# Fitting a minibinder to an Ltp-like domain

How do you cover a greasy patch of protein when charged groups sit right beside it? Nonpolar side chains gain from being shielded from water, while charged ones need either water or a partner to replace it. The site in question has both kinds, with methionine, leucine, valine and phenylalanine close to aspartate and glutamate. It belongs to the putative host cell surface-exposed lipoprotein Ltp-like HTH region domain-containing protein from Microlunatus sp. Gsoil 973.

Target sequence: MGGMSKKGLIDQLSSPYGEGFDRADAKFAVNHITVNWNHQAALSAESYLEMGGMSESALIDQLHSPYGEQFTLKQARYGAHYAYTHH

The starting design is a 70-residue minibinder with four helices: MTTKEIFYEVLMVLKKKKGISEETKEKIEEFIEAVLKTPDEEVEEFYFLAKTNPEYKGKSFLDMLVELNA

In silico complex, binder last:
């Protein structure tokens, strides 16, 4: 249970099965807060390693996947690398 | 930033956005209060449940925090 991606937060706020806010409003709000999304990816990667270890490539896939955390590929690579080099 | 801090900040921006109805503002204020009252660990835990657990499908994560603090 670690960080969150920008896309995942927008989805949570705007999904009718989530908070149900208007999607344009959710995108506006998320784009107007100051968050280090690379750091969020690192936090998420560290959580996955704590839960049961994954290869770095599997971790990148989990962080980037539309069925996973939905970080950008650049963020997923950053987060996975950080978690492995500071583990 | 923690999950709690992120939700607090995003809700503050939503509340102040032009065009938000008064009804929606009042609901956002209720959500902000619940977030502030809930410890970081519990906010993270409920967010994770809302994302992953089918039993929580169809329920707002923020509504669950309001109920927790009622």
């Amino acid at each position: 249970m670690g960080g969150m991606s920008k896309k995942g937060l927008i989805d949570q706020l705007s999904s009718p099965y989530g908070e149900g806010f208007d999607r344009a409003d959710a995108k506006f709000a998320v784009n107007h807060i100051t968050v280090n999304w690379n750091h969020q990816a690192a936090l998420s990667a560290e959580s996955y390693l704590e839960m049961g270890g994954m290869s770095e490539s599997a971790l990148i896939d989990q962080l980037h996947s539309p069925y996973g955390e939905q970080f950008t590929l650049k963020q997923a690579r950053y987060g996975a690398h950080y978690a492995y080099t500071h583990h | 930033m923690t999950t709690k801090e992120i939700f607090y900040e995003v809700l503050m921006v939503l509340k102040k956005k032009k065009g938000i109805s008064e009804e929606t503002k009042e609901k956002i204020e209720e959500f902000i209060e619940a977030v502030l009252k809930t410890p970081d660990e519990e906010v993270e835990e409920f967010y994770f449940l809302a994302k992953t657990n089918p039993e929580y499908k169809g329920k707002s994560f923020l509504d669950m925090l309001v109920e927790l603090n009622a």

Every effect on binding described here is a structure prediction model's guess, presumably a sensible one, and neither structures nor outcomes are measured. Each candidate carries one mutation and is compared with the template, meaning the best design so far.

## Candidate 1: I20N

Binder Ile20 lies in the loop after helix 1 and only grazes target Asp25. Changing it to asparagine has a neutral predicted effect, so the starting design remains the template.

Asn20 finds no lasting contact, and binder Lys17 stops resting against target Phe28. Neither lost contact seems to contribute much.

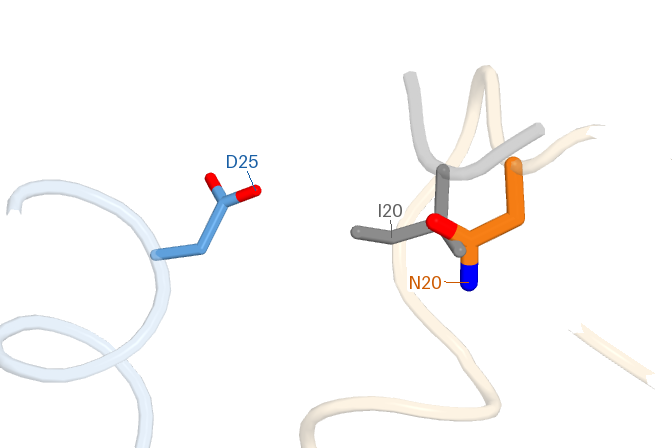
I20N beside target Asp25, with the old side chain in gray, the new one in orange and the target in blue. Only one of the repeated predictions is pictured each time, with dashes for its possible hydrogen bonds; the discussion ignores those that don't recur across predictions.

## Candidate 2: F7W

On binder helix 1, Phe7 sits against target Met4 and Leu9. With tryptophan in its place, the predicted effect is strongly positive, and this candidate becomes the template.

Trp7 gives up target Met4, keeps Leu9 and reaches Gln12, Leu13 and Glu19. Its larger double ring probably fills space that phenylalanine leaves open, spanning the target's leucines and the carbon-rich stems of their polar neighbors.

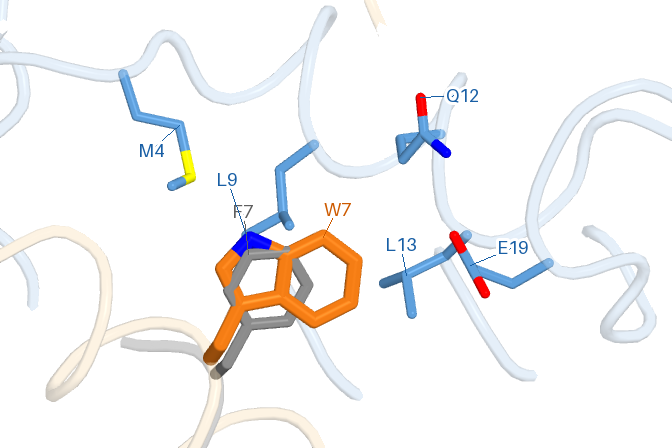
F7W among target Met4, Leu9, Gln12, Leu13 and Glu19.

## Candidate 3: E44D

Glu44, on binder helix 3, brushes Met1 and Gly2 at the start of the target chain. Aspartate keeps the charge on a shorter arm. The predicted effect is negligible, and the mutation is not kept.

Asp44 still skims target Met1. Such a light contact apparently places little demand on side-chain length.

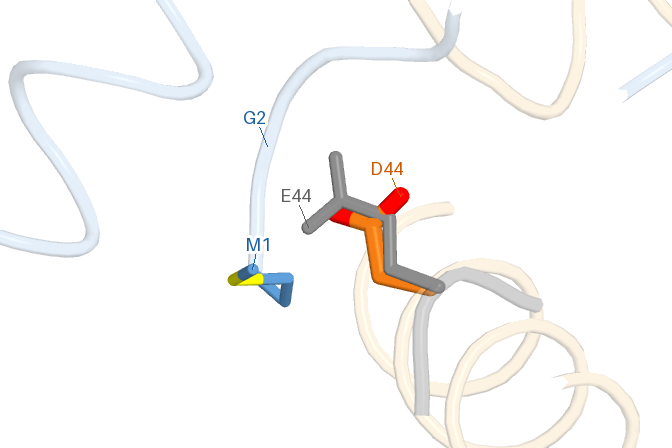
E44D near target Met1 and Gly2.

## Candidate 4: I6A

In the template, helix 1 residue Ile6 nestles against target Met4, Val35 and Gln40. Trimming it to alanine has a negative predicted effect.

Ala6 retains only target Met4. Elsewhere, binder Thr3 and Lys17 lose their packing with target Met4 and Phe28, while binder Met1 and Phe48 pick up target Thr34 and Met51. The likely trouble is that a lone methyl group cannot reproduce isoleucine's fit.

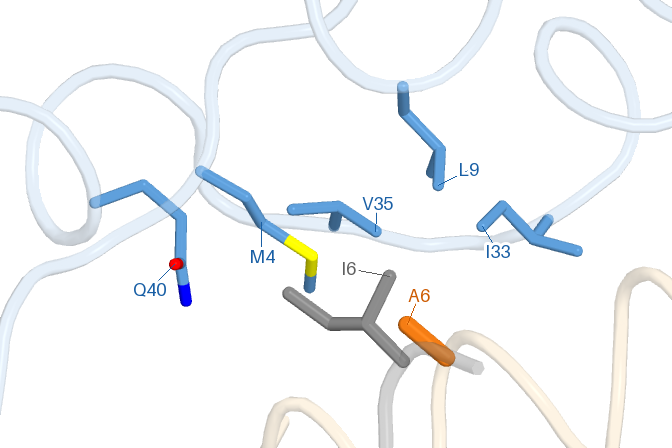
I6A with target Met4, Leu9, Ile33, Val35 and Gln40.

## Candidate 5: E9D

Binder Glu9, also on helix 1, leans on target Ile33. Shortened to aspartate, it gives a neutral predicted effect, and the template stays as it is.

Asp9 meets the same target residue. Since isoleucine offers no partner for a charge, this is probably a simple surface contact that either length can supply.

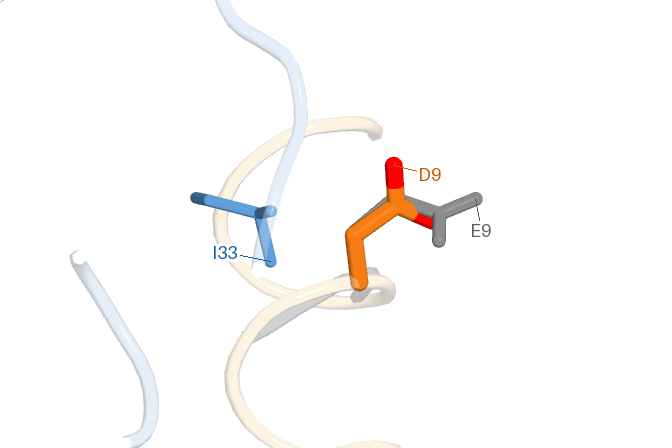
E9D next to target Ile33.

## Candidate 6: I6Q

Here glutamine replaces binder Ile6, the neighbor of target Met4, Val35 and Gln40. The predicted effect is strongly negative.

Gln6 forms a hydrogen bond to target Gln40 but loses isoleucine's packing. Binder Met1 also lets go of target Val35 and its backbone hydrogen bond to Gln40, and binder Val10 parts from target Ala29. A polar amide seems a poor match for this largely nonpolar spot, even when it finds a partner.

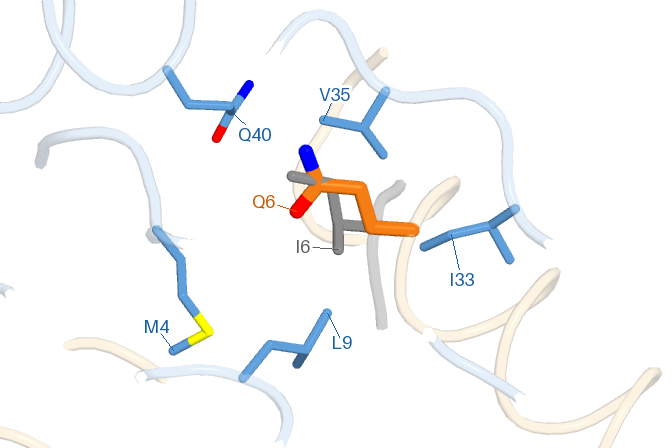
I6Q among target Met4, Leu9, Ile33, Val35 and Gln40.

## Candidate 7: S60H

Binder Ser60, in the loop just before helix 4, lies against target Glu19 and hydrogen bonds to it. For histidine, the predicted effect is negative.

His60 touches target Gly18 and Glu19, but its hydrogen bond goes to the Gly18 backbone. Serine's small hydroxyl may be better placed to engage the glutamate than a bulky ring can be.

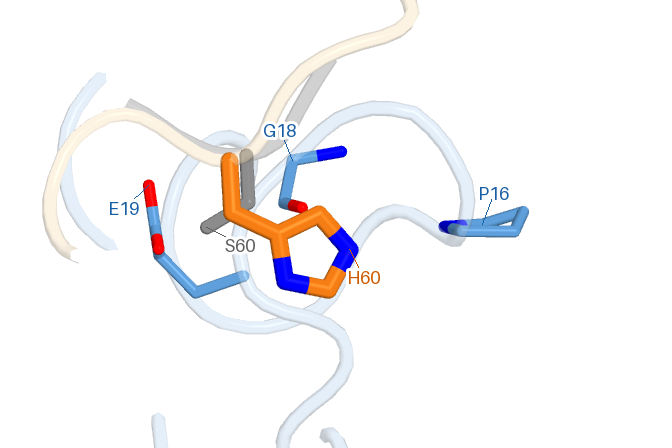
S60H beside target Pro16, Gly18 and Glu19.

## Candidate 8: L14R

Toward the end of binder helix 1, Leu14 covers target Phe21, Asp25 and Ala29. Arginine brings a long, positively charged side chain, and its predicted effect is sharply negative.

Arg14 forms a salt bridge with target Asp25 but abandons Phe21 and Ala29. Binder Leu11 picks up target Phe21, while binder Val10 loses target Ala29 and Val30. The new charge pair presumably cannot repay the lost nonpolar packing.

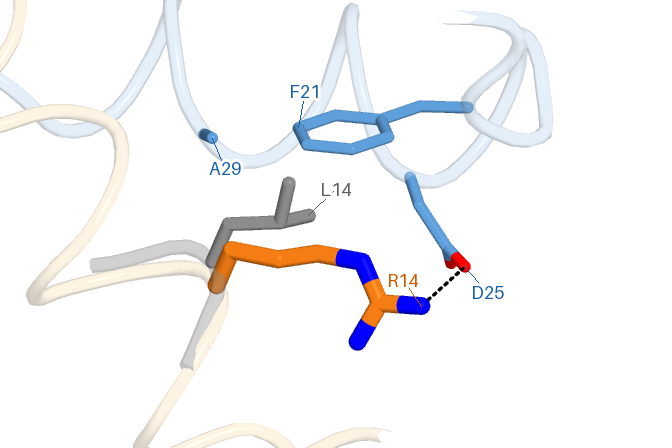
L14R with target Phe21, Asp25 and Ala29.

## Candidate 9: K51N

Lys51 reaches from binder helix 3 to form a salt bridge with target Glu69. Substituting asparagine gives a negative predicted effect.

Short and uncharged, Asn51 only brushes target Gln12. Binder Ile20 settles against target Asp25, but that apparently fails to make up for the missing salt bridge.

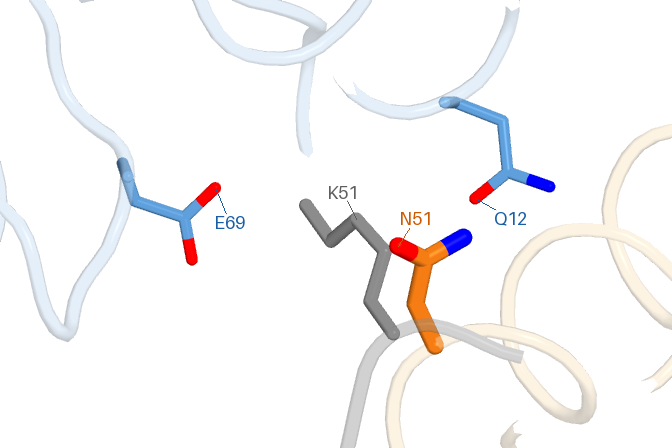
K51N with target Gln12 and Glu69.

## Candidate 10: V10S

Binder Val10 points from helix 1 into a cluster of target side chains: Leu13, Ala29, Val30 and Ile33. When it becomes serine, the predicted effect is negative.

Ser10 makes only glancing contact with target Leu9, Ala29 and Ile33, and binder Phe48 loses target Met1. Serine probably underfills the space, and these nonpolar side chains offer its hydroxyl no substitute for water.

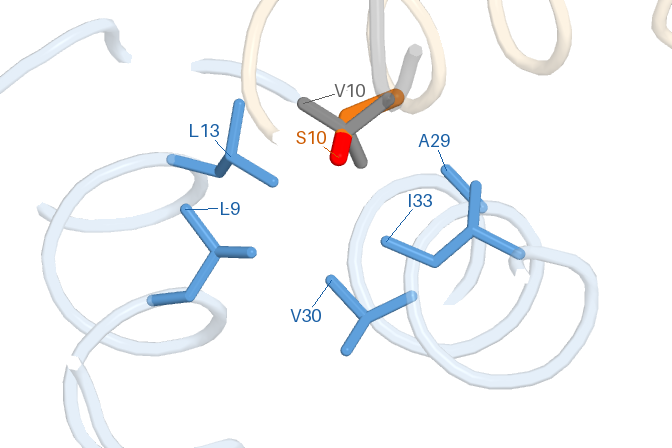
V10S among target Leu9, Leu13, Ala29, Val30 and Ile33.

## Candidate 11: V10I

The same binder valine, in contact with target Leu13, Ala29, Val30 and Ile33, now grows by one carbon. The predicted effect is neutral, so the template keeps Val10.

Ile10 holds on to target Leu13 and Ile33 and trades Ala29 and Val30 for Leu9, while binder Trp7 gains target Met4. This looks like an even exchange between two branched, nonpolar side chains.

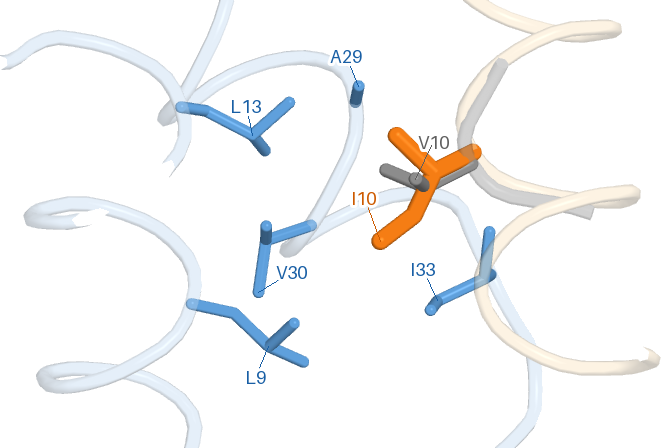
V10I with target Leu9, Leu13, Ala29, Val30 and Ile33.

## Candidate 12: I6L

Binder Ile6, against target Met4, Val35 and Gln40, is swapped for leucine, which has the same atoms branched differently. The result is a strongly negative predicted effect.

Leu6 keeps target Met4 and Val35 and exchanges Gln40 for Leu9. Binder Trp7 and Ile20 gain target Met4 and Asp25, respectively, and binder Phe48 loses target Met1. These shifts do not explain so large a drop. Taken with alanine and glutamine, the result suggests that isoleucine's exact shape matters here.

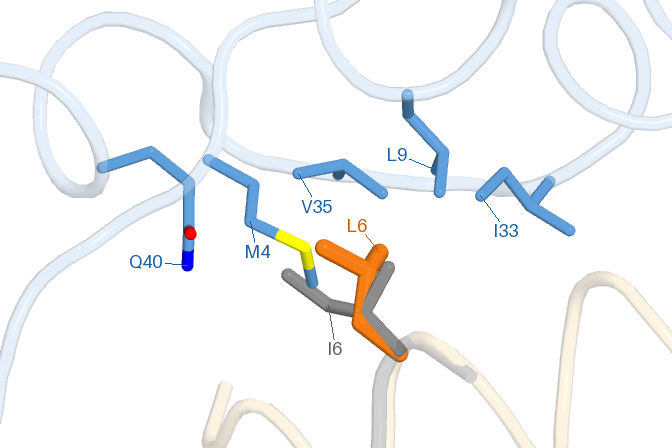
I6L beside target Met4, Leu9, Ile33, Val35 and Gln40.

## Candidate 13: L14A

Alanine removes most of the side chain that binder Leu14 lays across target Phe21, Asp25 and Ala29. Its predicted effect is negative.

Ala14 scarcely reaches target Ala29. Both alanine and arginine give up the contact with target Phe21, which points to a need for nonpolar bulk at this position.

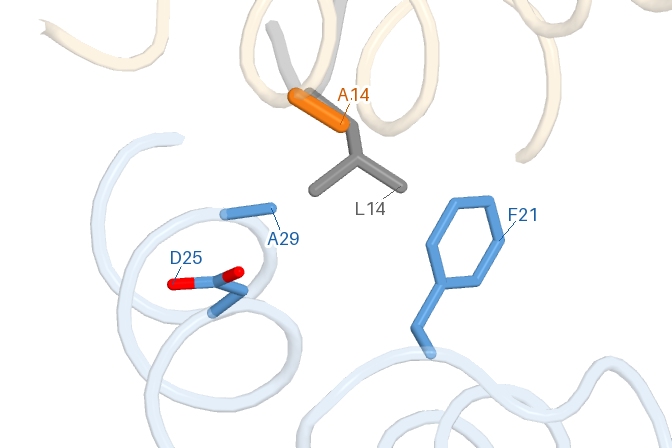
L14A near target Phe21, Asp25 and Ala29.

## Candidate 14: F61D

At the start of binder helix 4, Phe61 hydrogen bonds to target Glu19 through its backbone. With aspartate here, the predicted effect is strongly negative.

Asp61 forms a hydrogen bond to target Gln12 but puts its negative charge close to that of Glu19. Binder Trp7 loses contact with that glutamate, although binder Thr24 and Ser60 gain target Phe21 and Gly18. Repulsion between the acids is the likeliest cause.

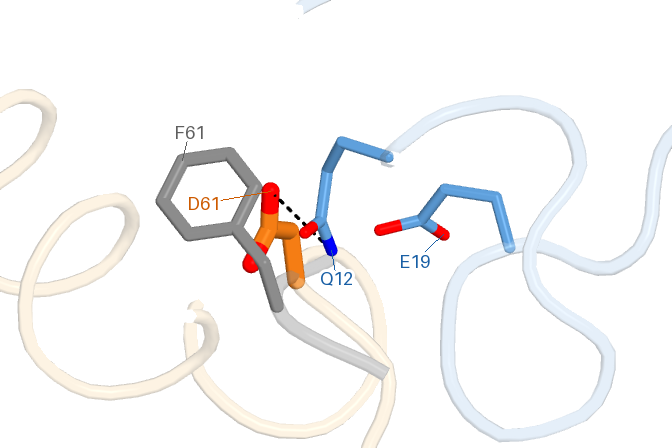
F61D with target Gln12 and Glu19.

## Candidate 15: K59F

Binder Lys59, in the loop leading to helix 4, lightly touches target Tyr17. Replacing it with phenylalanine has essentially no predicted effect, and the template is unchanged.

Phe59 merely skims target Gln12 and Tyr17. An aromatic ring probably adds little unless it can settle against a surface.

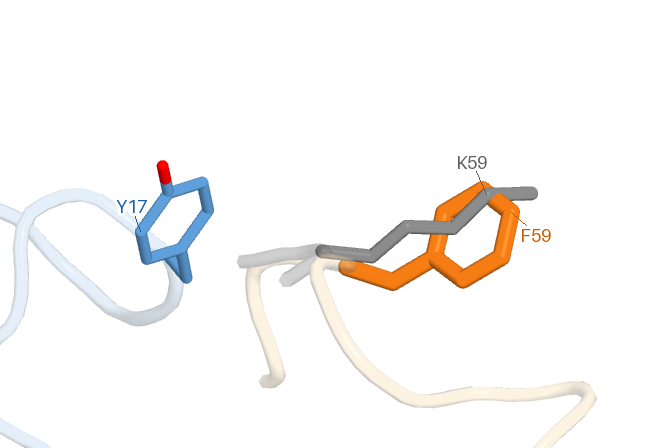
K59F near target Tyr17.

## Candidate 16: Y47F

Tyr47 on binder helix 3 rests against target Met4 and Gln12. Phenylalanine keeps the ring and drops the hydroxyl, with a negative predicted effect.

Phe47 touches the same target residues, so the contacts leave this result unexplained. The hydroxyl seems to matter, perhaps through the binder's own structure.

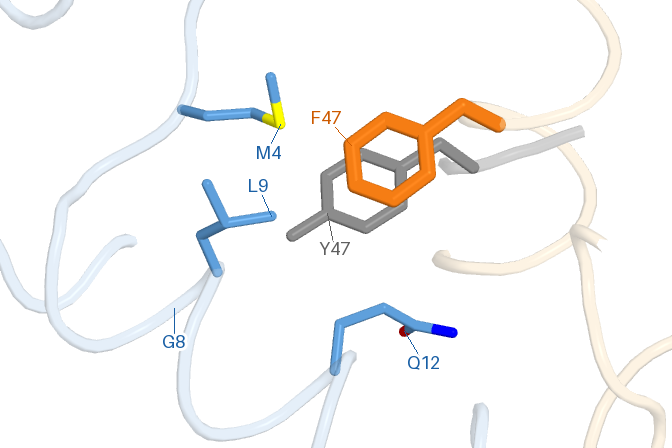
Y47F beside target Met4, Gly8, Leu9 and Gln12.

## Candidate 17: E9M

Binder Glu9, next to target Ile33, becomes an uncharged methionine. The predicted effect is neutral, and the template retains glutamate.

Met9 still lies against target Ile33, while binder Met1 loses target Val35. Glutamate, aspartate and methionine all fare alike, suggesting that neither charge nor exact length is critical here.

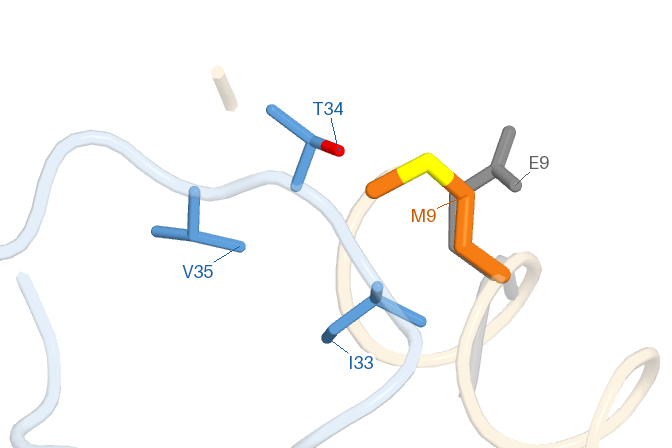
E9M with target Ile33, Thr34 and Val35.

## Candidate 18: S60N

Asparagine takes the place of binder Ser60, which touches and hydrogen bonds to target Glu19. The predicted effect comes out negative.

Asn60 preserves both interactions, and binder Glu44 even gains hydrogen bonds to the backbone of target Met1 and Gly2. The contacts offer no clear cause. Since histidine also falls short, serine's compact geometry may be what suits this entry into helix 4.

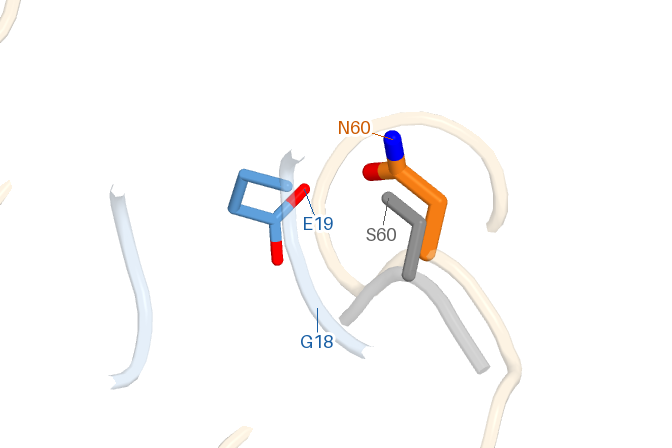
S60N next to target Gly18 and Glu19.

## Candidate 19: F61L

Binder Phe61, whose backbone hydrogen bonds to target Glu19, becomes a smaller but still nonpolar leucine. The predicted effect is positive, and the mutation joins F7W in the template.

Leu61 keeps the backbone bond, and the changes appear elsewhere. On binder helix 2, Thr24 and Lys27 now meet target Phe21, and Lys27 hydrogen bonds to the backbone of target Glu19. Binder Leu62 stops packing against that glutamate. The smaller side chain may let helix 2 settle closer to the target.

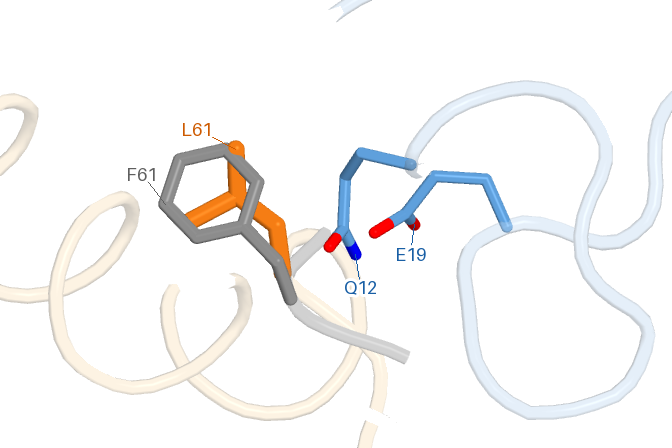
F61L beside target Gln12 and Glu19.

## The resulting design

The best design overall is F7W+F61L: MTTKEIWYEVLMVLKKKKGISEETKEKIEEFIEAVLKTPDEEVEEFYFLAKTNPEYKGKSLLDMLVELNA

Relative to the starting design, the predicted effect is strongly positive, and the interface is modelled with confidence.

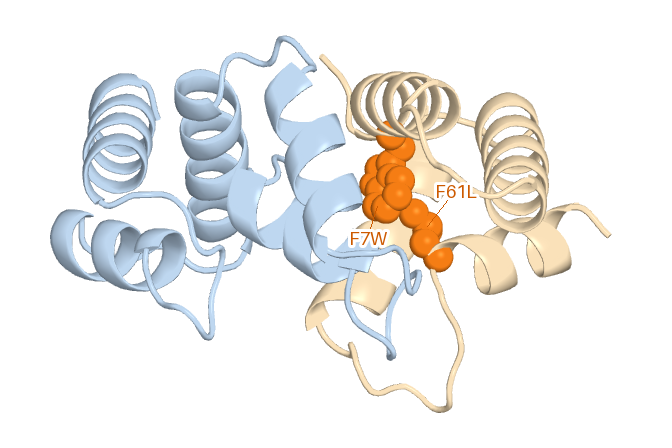
The whole final complex, with the target in pale blue, the binder in pale orange and the side chains changed by F7W+F61L as orange spheres.

## What this target wants from a binder

The predictions favor a closely fitted nonpolar face on binder helix 1. Tryptophan at position 7 spans target Leu9, Gln12, Leu13 and Glu19. Position 6 prefers isoleucine against target Met4 and Val35, even over leucine. Position 10 accepts valine or isoleucine, and position 14 favors leucine across target Phe21 and Ala29. Binder helix 2 adds further cover for target Phe21, while binder position 47 does better with tyrosine than phenylalanine.

Among the polar contacts, the predictions favor surrounding target Glu19 with hydrogen bonds from binder Ser60 and the backbone at positions 61 and 62, with leucine the best side chain tried at 61. They also favor keeping binder Lys51 paired with target Glu69. Binder positions 9, 20, 44 and 59 tolerate the substitutions tried.

The changes to avoid, by these predictions, are small or polar replacements at binder positions 6, 10 and 14, larger side chains at 60, and a negative charge at 61. A new hydrogen bond or salt bridge is not expected to improve binding here if it costs well-fitted nonpolar packing.